# A helical minibinder against a Nudix hydrolase domain

The target is a Nudix hydrolase domain-containing protein, and the sequence shown may be a single domain of it. The site is largely acidic, spanning a strand, a short helix and neighbouring loops. All structures and binding effects here are computed, not measured, and may be mistaken.

Target sequence: MMERVRAVLVTADDTMLVIRRTRPGIPEYWVLPGGGVEPSDESREAALHREIHEEIAGKADIIRLLHTMESDDERQLFYLARIATWSFDDRTGPEFSAEGRGEYELEEIPLTIEGLDGIDLKPEEIAHVLRGAIRAGSLGVEASL

Starting binder: MTTEQLVELYARQLAQARAQRKVFRAQIRALGRNVSEEFRASYRRLLAYMARVRVGLKAAREQLAREQQ

Predicted complex (target, then binder):
């Protein structure tokens, strides 16, 4: 069973951090920060802290498990987390060294239905979960009217 | 205005807003806790504007694809 951990990172401005993927000839899409749990990780949460540090030089407080996706060979866990500091320029992960310009870009979107509607967040299942959580007010952000 | 021209307009608006966002983020990083609430409110308004432009761009691209079938 391969495991991946992903973070729904909520900022002090009630925005969500997402990574925009762009490549020539491929429609753009967005993903949540995260990646595979490695044998050297002490826990799923340790793996998530490592991935957040590697991808965005960030430090987050993990709040709770929000959603789990399972297939025959893979489990993907989505955590809700608050993040106070980050920097795309200070990231250390190997996928961010010497990479071509524009392949990955850290973006901040309003954590609202409109913010989600404007992007193609993958996988679609987490986008659906997030829309439900926003409508229910269960992410700890105020509904904007 | 053609649908293709509308797509180009939204894409340009988004690119301009992204450049402005970089300036806001640089100031937030430099000033930290000294960033005024007025500045943060302006930043949030920019992000909301970008969200609206993205929704419009997505819809325009979908319409253009339909017109080209």
């Amino acid at each position: 069973m391969m495991e991946r951990v992903r973070a729904v990172l909520v900022t002090a401005d009630d925005t969500m951090l997402v990574i925009r993927r762009t490549r020539p000839g491929i429609p753009e899409y967005w993903v949540l920060p995260g990646g595979g749990v490695e044998p050297s990780d002490e826990s799923r949460e340790a793996a998530l802290h490592r991935e957040i540090h590697e991808e965005i030089a960030g430090k987050a407080d993990i709040i709770r498990l929000l959603h789990t996706m399972e297939s025959d060979d893979e489990r993907q866990l989505f955590y809700l987390a608050r993040i106070a500091t980050w920097s795309f320029d200070d990231r250390t992960g190997p996928e961010f060294s010497a990479e071509g310009r524009g392949e990955y870009e850290l973006e901040e979107i309003p954590l609202t239905i409109e913010g989600l509607d404007g992007i193609d967040l993958k996988p679609e299942e987490i986008a659906h979960v997030l829309r439900g959580a926003i409508r229910a007010g269960s992410l700890g952000v105020e509904a904007s009217l | 205005m053609t649908t293709e021209q509308l797509v180009e307009l939204y894409a340009r608006q988004l690119a301009q807003a992204r450049a402005q966002r970089k300036v806001f983020r640089a100031q937030i990083r430099a000033l930290g806790r000294n960033v005024s609430e007025e500045f943060r409110a302006s930043y949030r308004r920019l992000l909301a504007y970008m969200a609206r432009v993205r929704v419009g761009l997505k819809a325009a691209r979908e319409q253009l694809a339909r017109e080209q079938q």

The 69-residue binder meets the site with two helices. Each candidate carries one mutation and is compared with the working design, the best so far.

## The middle of the binder's helices

Problem: What does Leu47Ala, in helix 2, do to the starting binder?

Solution: It is predicted to impair binding severely. Leu47 rests against the target's Glu108 and Pro110, whereas the alanine candidate cannot be placed reliably on the target. A methyl group is probably too short to cover that surface. Leucine stays.

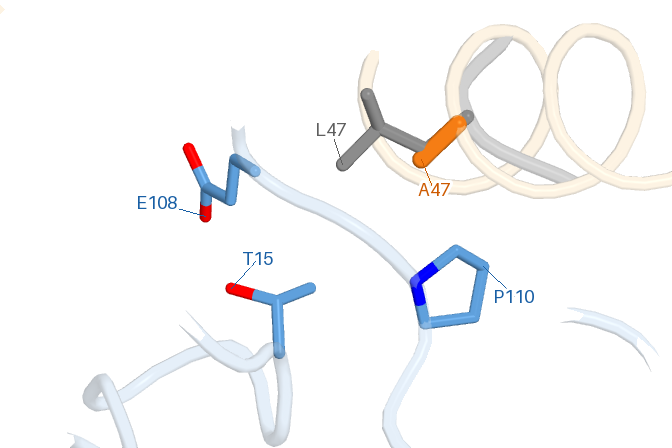
Leu47Ala overlaid on the earlier pose near target Thr15, Glu108 and Pro110, with the old side chain gray, the new one orange and target residues blue. The close-ups each come from a single predicted structure, whose polar contacts are dashed; only those that persist from model to model count as bonds in the text.

Problem: How does Arg52Lys, further along helix 2, fare?

Solution: This mutation is predicted to be very harmful and is dropped. Arg52 only grazes the target's Glu114, yet with lysine no dependable complex emerges. The charge is unchanged, and so faint a contact does not explain the loss.

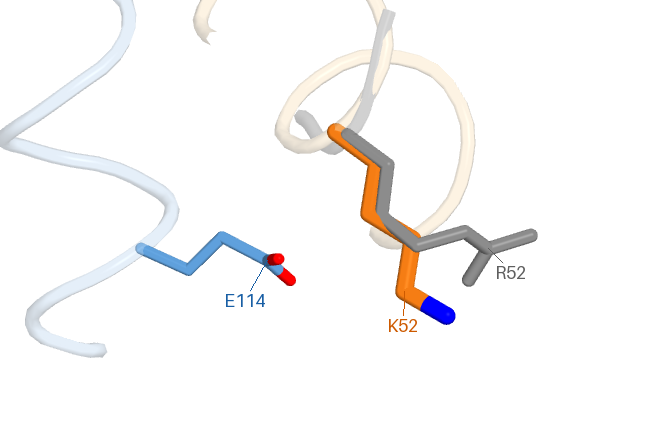
Arg52Lys overlaid on the earlier pose beside target Glu114.

Problem: What follows from Arg21Gly in helix 1?

Solution: Binding is predicted to be greatly impaired. Arg21 forms salt bridges with the target's Glu105 and Glu107 and lies against the latter. Glycine has no side chain to offer and tends to loosen helices, which may be why the binder's placement becomes uncertain. Arginine is kept.

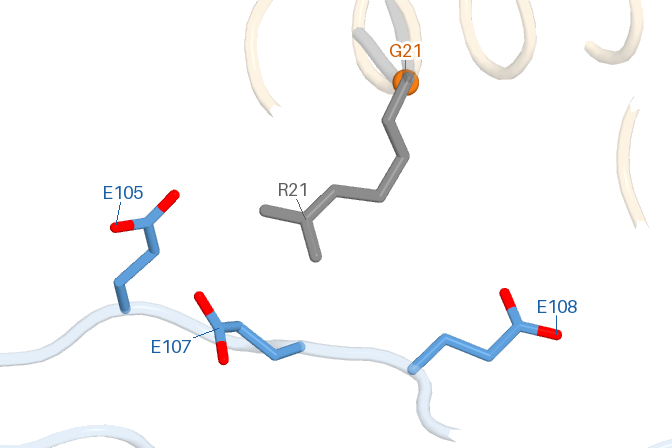
Arg21Gly overlaid on the earlier pose near target Glu105, Glu107 and Glu108.

Problem: What is the effect of Leu47Pro in helix 2?

Solution: Proline is predicted to be very harmful and is rejected. Leucine's packing against target Glu108 and Pro110 gives way to an unreliable pose. Proline lacks a backbone NH and can kink a helix, but alanine fares badly too, so the loss of leucine's reach may be enough.

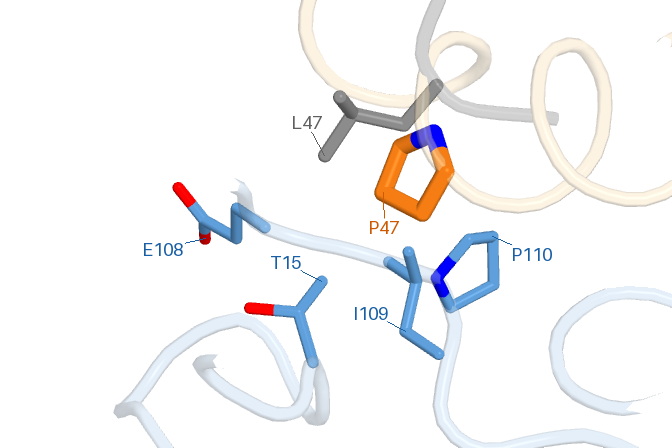
Leu47Pro overlaid on the earlier pose near target Thr15, Glu108, Ile109 and Pro110.

## Helix 2 opposite the target's short helix

Problem: How does Arg54Glu change the picture?

Solution: The charge reversal is predicted to impair binding. Arg54 pairs with the target's Glu107 and sits against Gly118. Glutamate keeps the Gly118 contact but brings negative charge close to target Glu28 and Glu107, so repulsion is the likely cost. The working design is unchanged.

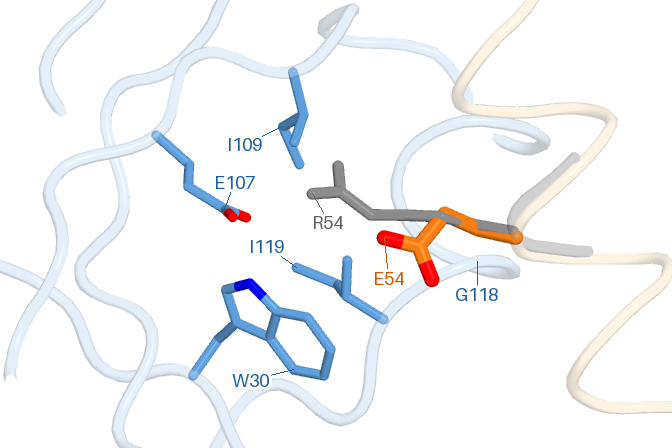
Arg54Glu with target Trp30, Glu107, Ile109, Gly118 and Ile119.

Problem: What does Arg52Met do?

Solution: Methionine is predicted to improve binding, and this candidate becomes the working design. Like arginine, it just brushes the target's Glu114. The position evidently needs no positive charge, but the contacts do not reveal why methionine helps while lysine hurts.

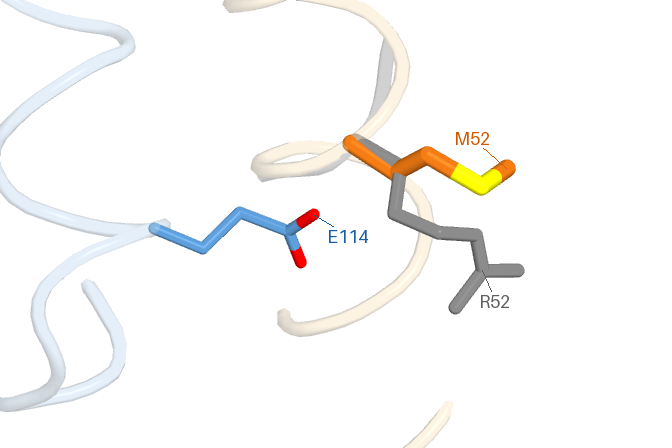
Arg52Met beside target Glu114.

Problem: With Met52 in place, how does Ala51Val fare?

Solution: The mutation is predicted to be harmful, so alanine stays. Ala51 fits against target Pro110 and Glu114. Valine keeps these contacts and reaches Gly115, while binder Arg29 gains a hydrogen bond to target Ser87 and a salt bridge to Asp90. More contacts need not mean a better fit: the branched side chain may crowd a tight spot, and it suits helices less well than alanine.

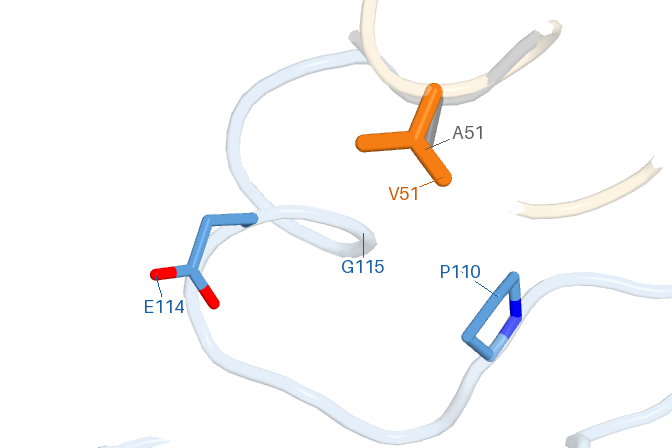
Ala51Val with target Pro110, Glu114 and Gly115.

## Side chains facing the strand

Problem: What happens with Arg21Ser in helix 1?

Solution: Serine is predicted to impair binding heavily and is not kept. Arginine's salt bridges to target Glu105 and Glu107 go, and no trustworthy pose remains. As with glycine, the side chain is probably too small to reach the strand.

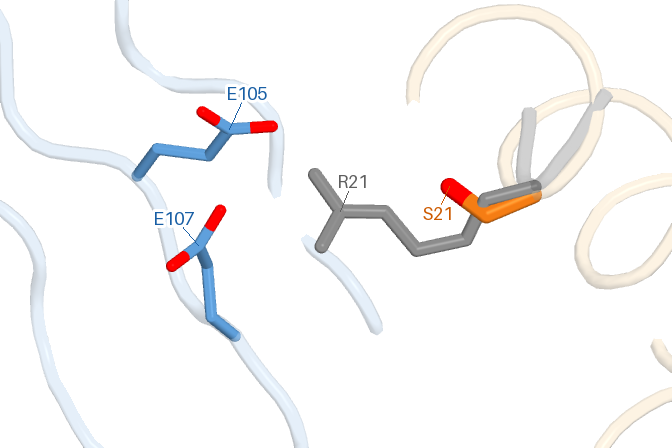
Arg21Ser overlaid on the earlier pose near target Glu105 and Glu107.

Problem: What comes of Leu47Tyr in helix 2?

Solution: It is predicted to be harmful, and leucine is retained. Tyrosine still lies against target Glu108 but gives up Pro110, and binder Arg40 loses its salt bridge to target Asp13. The larger, flat ring may shift the helix, suggesting that shape matters here as well as size.

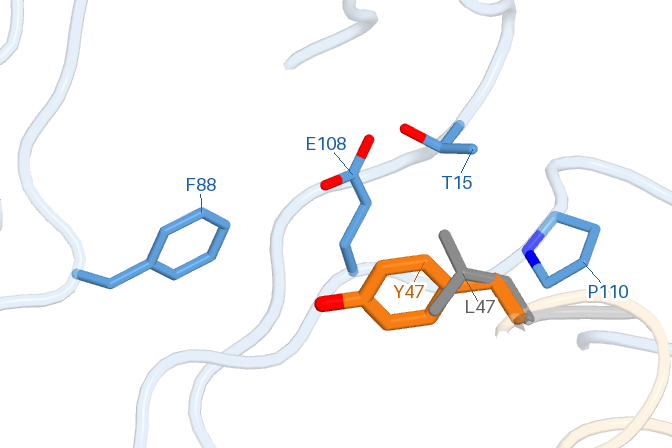
Leu47Tyr with target Thr15, Phe88, Glu108 and Pro110.

Problem: How does Ala51Leu, one helical turn along, compare?

Solution: A severe impairment of binding is predicted, so the candidate is set aside. Alanine nestles against target Pro110 and Glu114, while the leucine version has no reliable placement. Together with valine, this suggests that there is room for little beyond a methyl group.

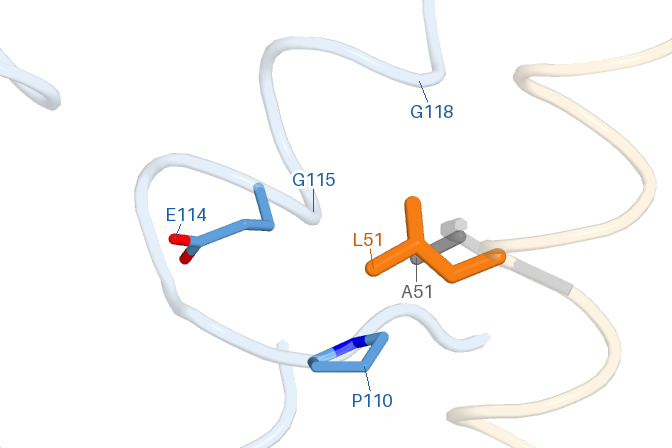
Ala51Leu with target Pro110, Glu114, Gly115 and Gly118.

## The arginines along the acidic face

Problem: What does Arg18Asp do in helix 1?

Solution: This reversal is predicted to be harmless, though with no gain it is not adopted. Arg18 pairs with target Glu107 but also sits near the like-charged target Arg20, so attraction and repulsion may offset each other. Aspartate makes no lasting contact. Elsewhere, binder Arg25 gains a salt bridge to Glu108 and binder Arg21 loses its bridge to Glu107.

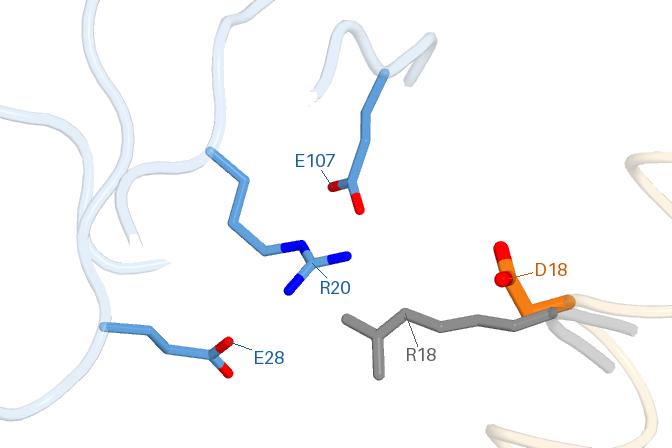
Arg18Asp with target Arg20, Glu28 and Glu107.

Problem: How does Arg21Gly fare now that the working design carries Met52?

Solution: Again it is predicted to be very harmful and is discarded. Arginine's contacts with target Glu105 and Glu107 vanish, and the pose is once more uncertain. Met52 does not make up for the missing side chain.

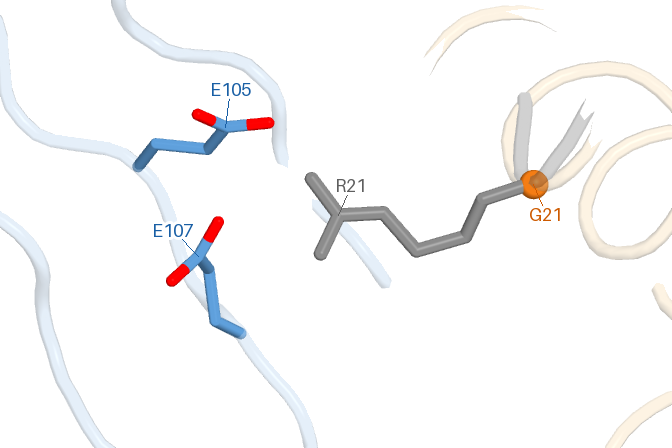
Arg21Gly overlaid on the Met52 design's pose near target Glu105 and Glu107.

Problem: What is the effect of Arg25Met in helix 1?

Solution: Binding is predicted to stay about the same, and Arg25 remains. In the working design it touches target Phe88, pairs with Glu105 and hydrogen-bonds to the Leu106 backbone. Methionine merely skims Glu108, and binder Arg21 also loses its bridges to Glu105 and Glu107. These polar contacts appear dispensable, perhaps because water competes well for exposed charges.

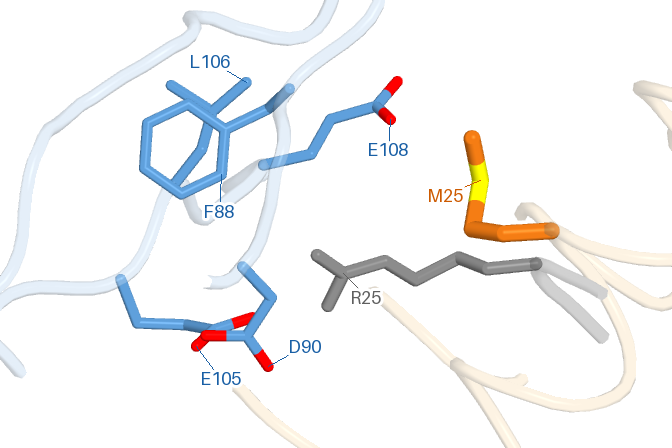
Arg25Met with target Phe88, Asp90, Glu105, Leu106 and Glu108.

Problem: What does Arg54Leu do in helix 2?

Solution: Leucine is predicted to be harmless but no better, so arginine stays. Arg54 pairs with target Glu107 and lies against Gly118 and Ile119, near the like-charged Arg20. Leucine instead contacts Trp30 and Gly118. Binder Arg21 trades its salt bridges for a hydrogen bond to the target's Leu106 backbone, and binder Arg25 picks up Trp86 and Glu108. Nonpolar packing plausibly compensates for the lost charge, without glutamate's repulsion.

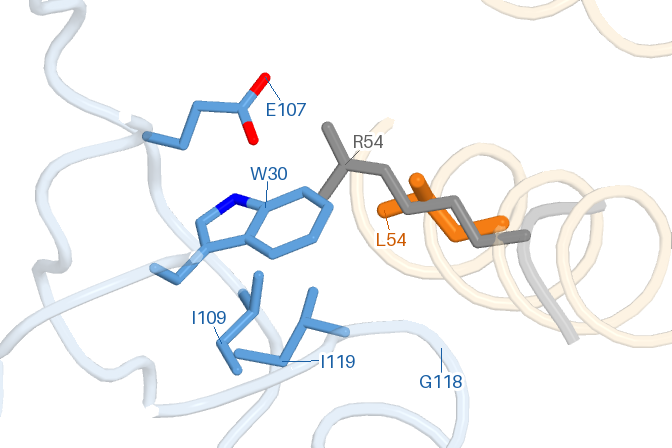
Arg54Leu with target Trp30, Glu107, Ile109, Gly118 and Ile119.

Problem: What follows from Arg21Tyr in helix 1?

Solution: Tyrosine is predicted to be helpful and joins Met52 in the working design. In place of arginine's bridges to target Glu105 and Glu107, it lies against Glu108 and hydrogen-bonds to it. Binder Lys22 now pairs with Glu105 and binder Arg25 rests on Trp86, although Leu47 loses touch with Pro110. Given glycine and serine, position 21 seems to need a large side chain that reaches the strand more than it needs a charge.

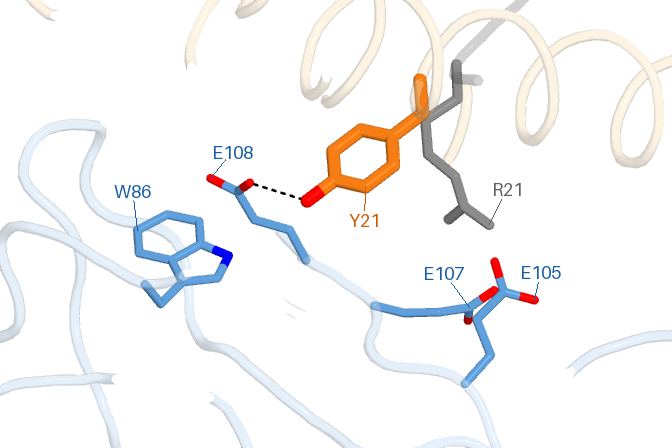
Arg21Tyr with target Trp86, Glu105, Glu107 and Glu108.

Problem: With Tyr21 in place, how does Arg18Ala fare?

Solution: It is predicted to leave binding essentially unchanged and is not carried forward. Arg18 pairs with target Glu107 while pressing against the positive Arg20, and alanine makes no persistent contact. As with aspartate, this suggests that the arginine contributes little on balance.

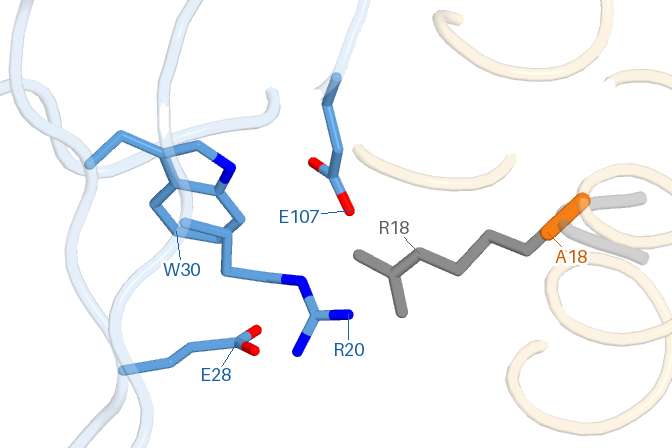
Arg18Ala with target Arg20, Glu28, Trp30 and Glu107.

## The interface as a whole

The best design overall carries Arg21Tyr and Arg52Met. It is predicted to bind far better than the starting binder, and its interface is modelled with confidence.

Final binder: MTTEQLVELYARQLAQARAQYKVFRAQIRALGRNVSEEFRASYRRLLAYMAMVRVGLKAAREQLAREQQ

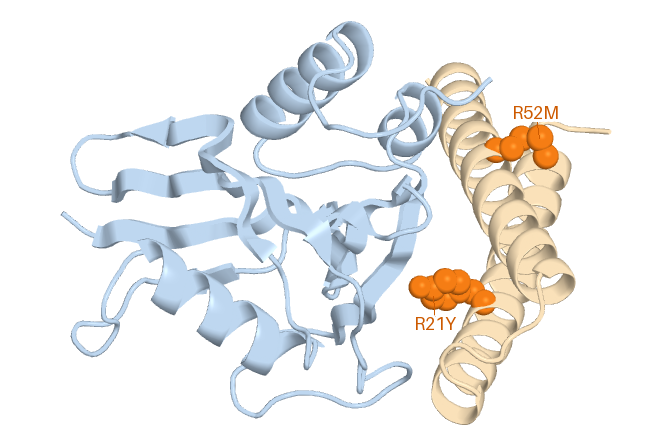
The final complex, with the target pale blue, the binder pale orange and the side chains that differ from the start as orange spheres.

The predictions favor a binder that fits closely over the target's Glu108 and Pro110. That means a large side chain at binder position 21, with hydrogen-bonding tyrosine the best tried, leucine at 47 and a small alanine at 51. Methionine is preferred at 52, for reasons the contacts leave open. Position 54 accepts arginine or leucine, while 18 and 25 tolerate the substitutions tried.

Other binder contacts are present in the model but untested. Arg40 and Arg44 pair with target Asp13, Lys22 with Glu105 and Arg61 with Glu28. Tyr43 hydrogen-bonds to Glu108, and Val55 and Lys58 meet the short helix.

The predictions argue against glycine or serine at 21, alanine, proline or tyrosine at 47, added bulk at 51, lysine at 52 and negative charge at 54. Although the site is acidic, they suggest that side-chain size and shape matter more than preserving every salt bridge.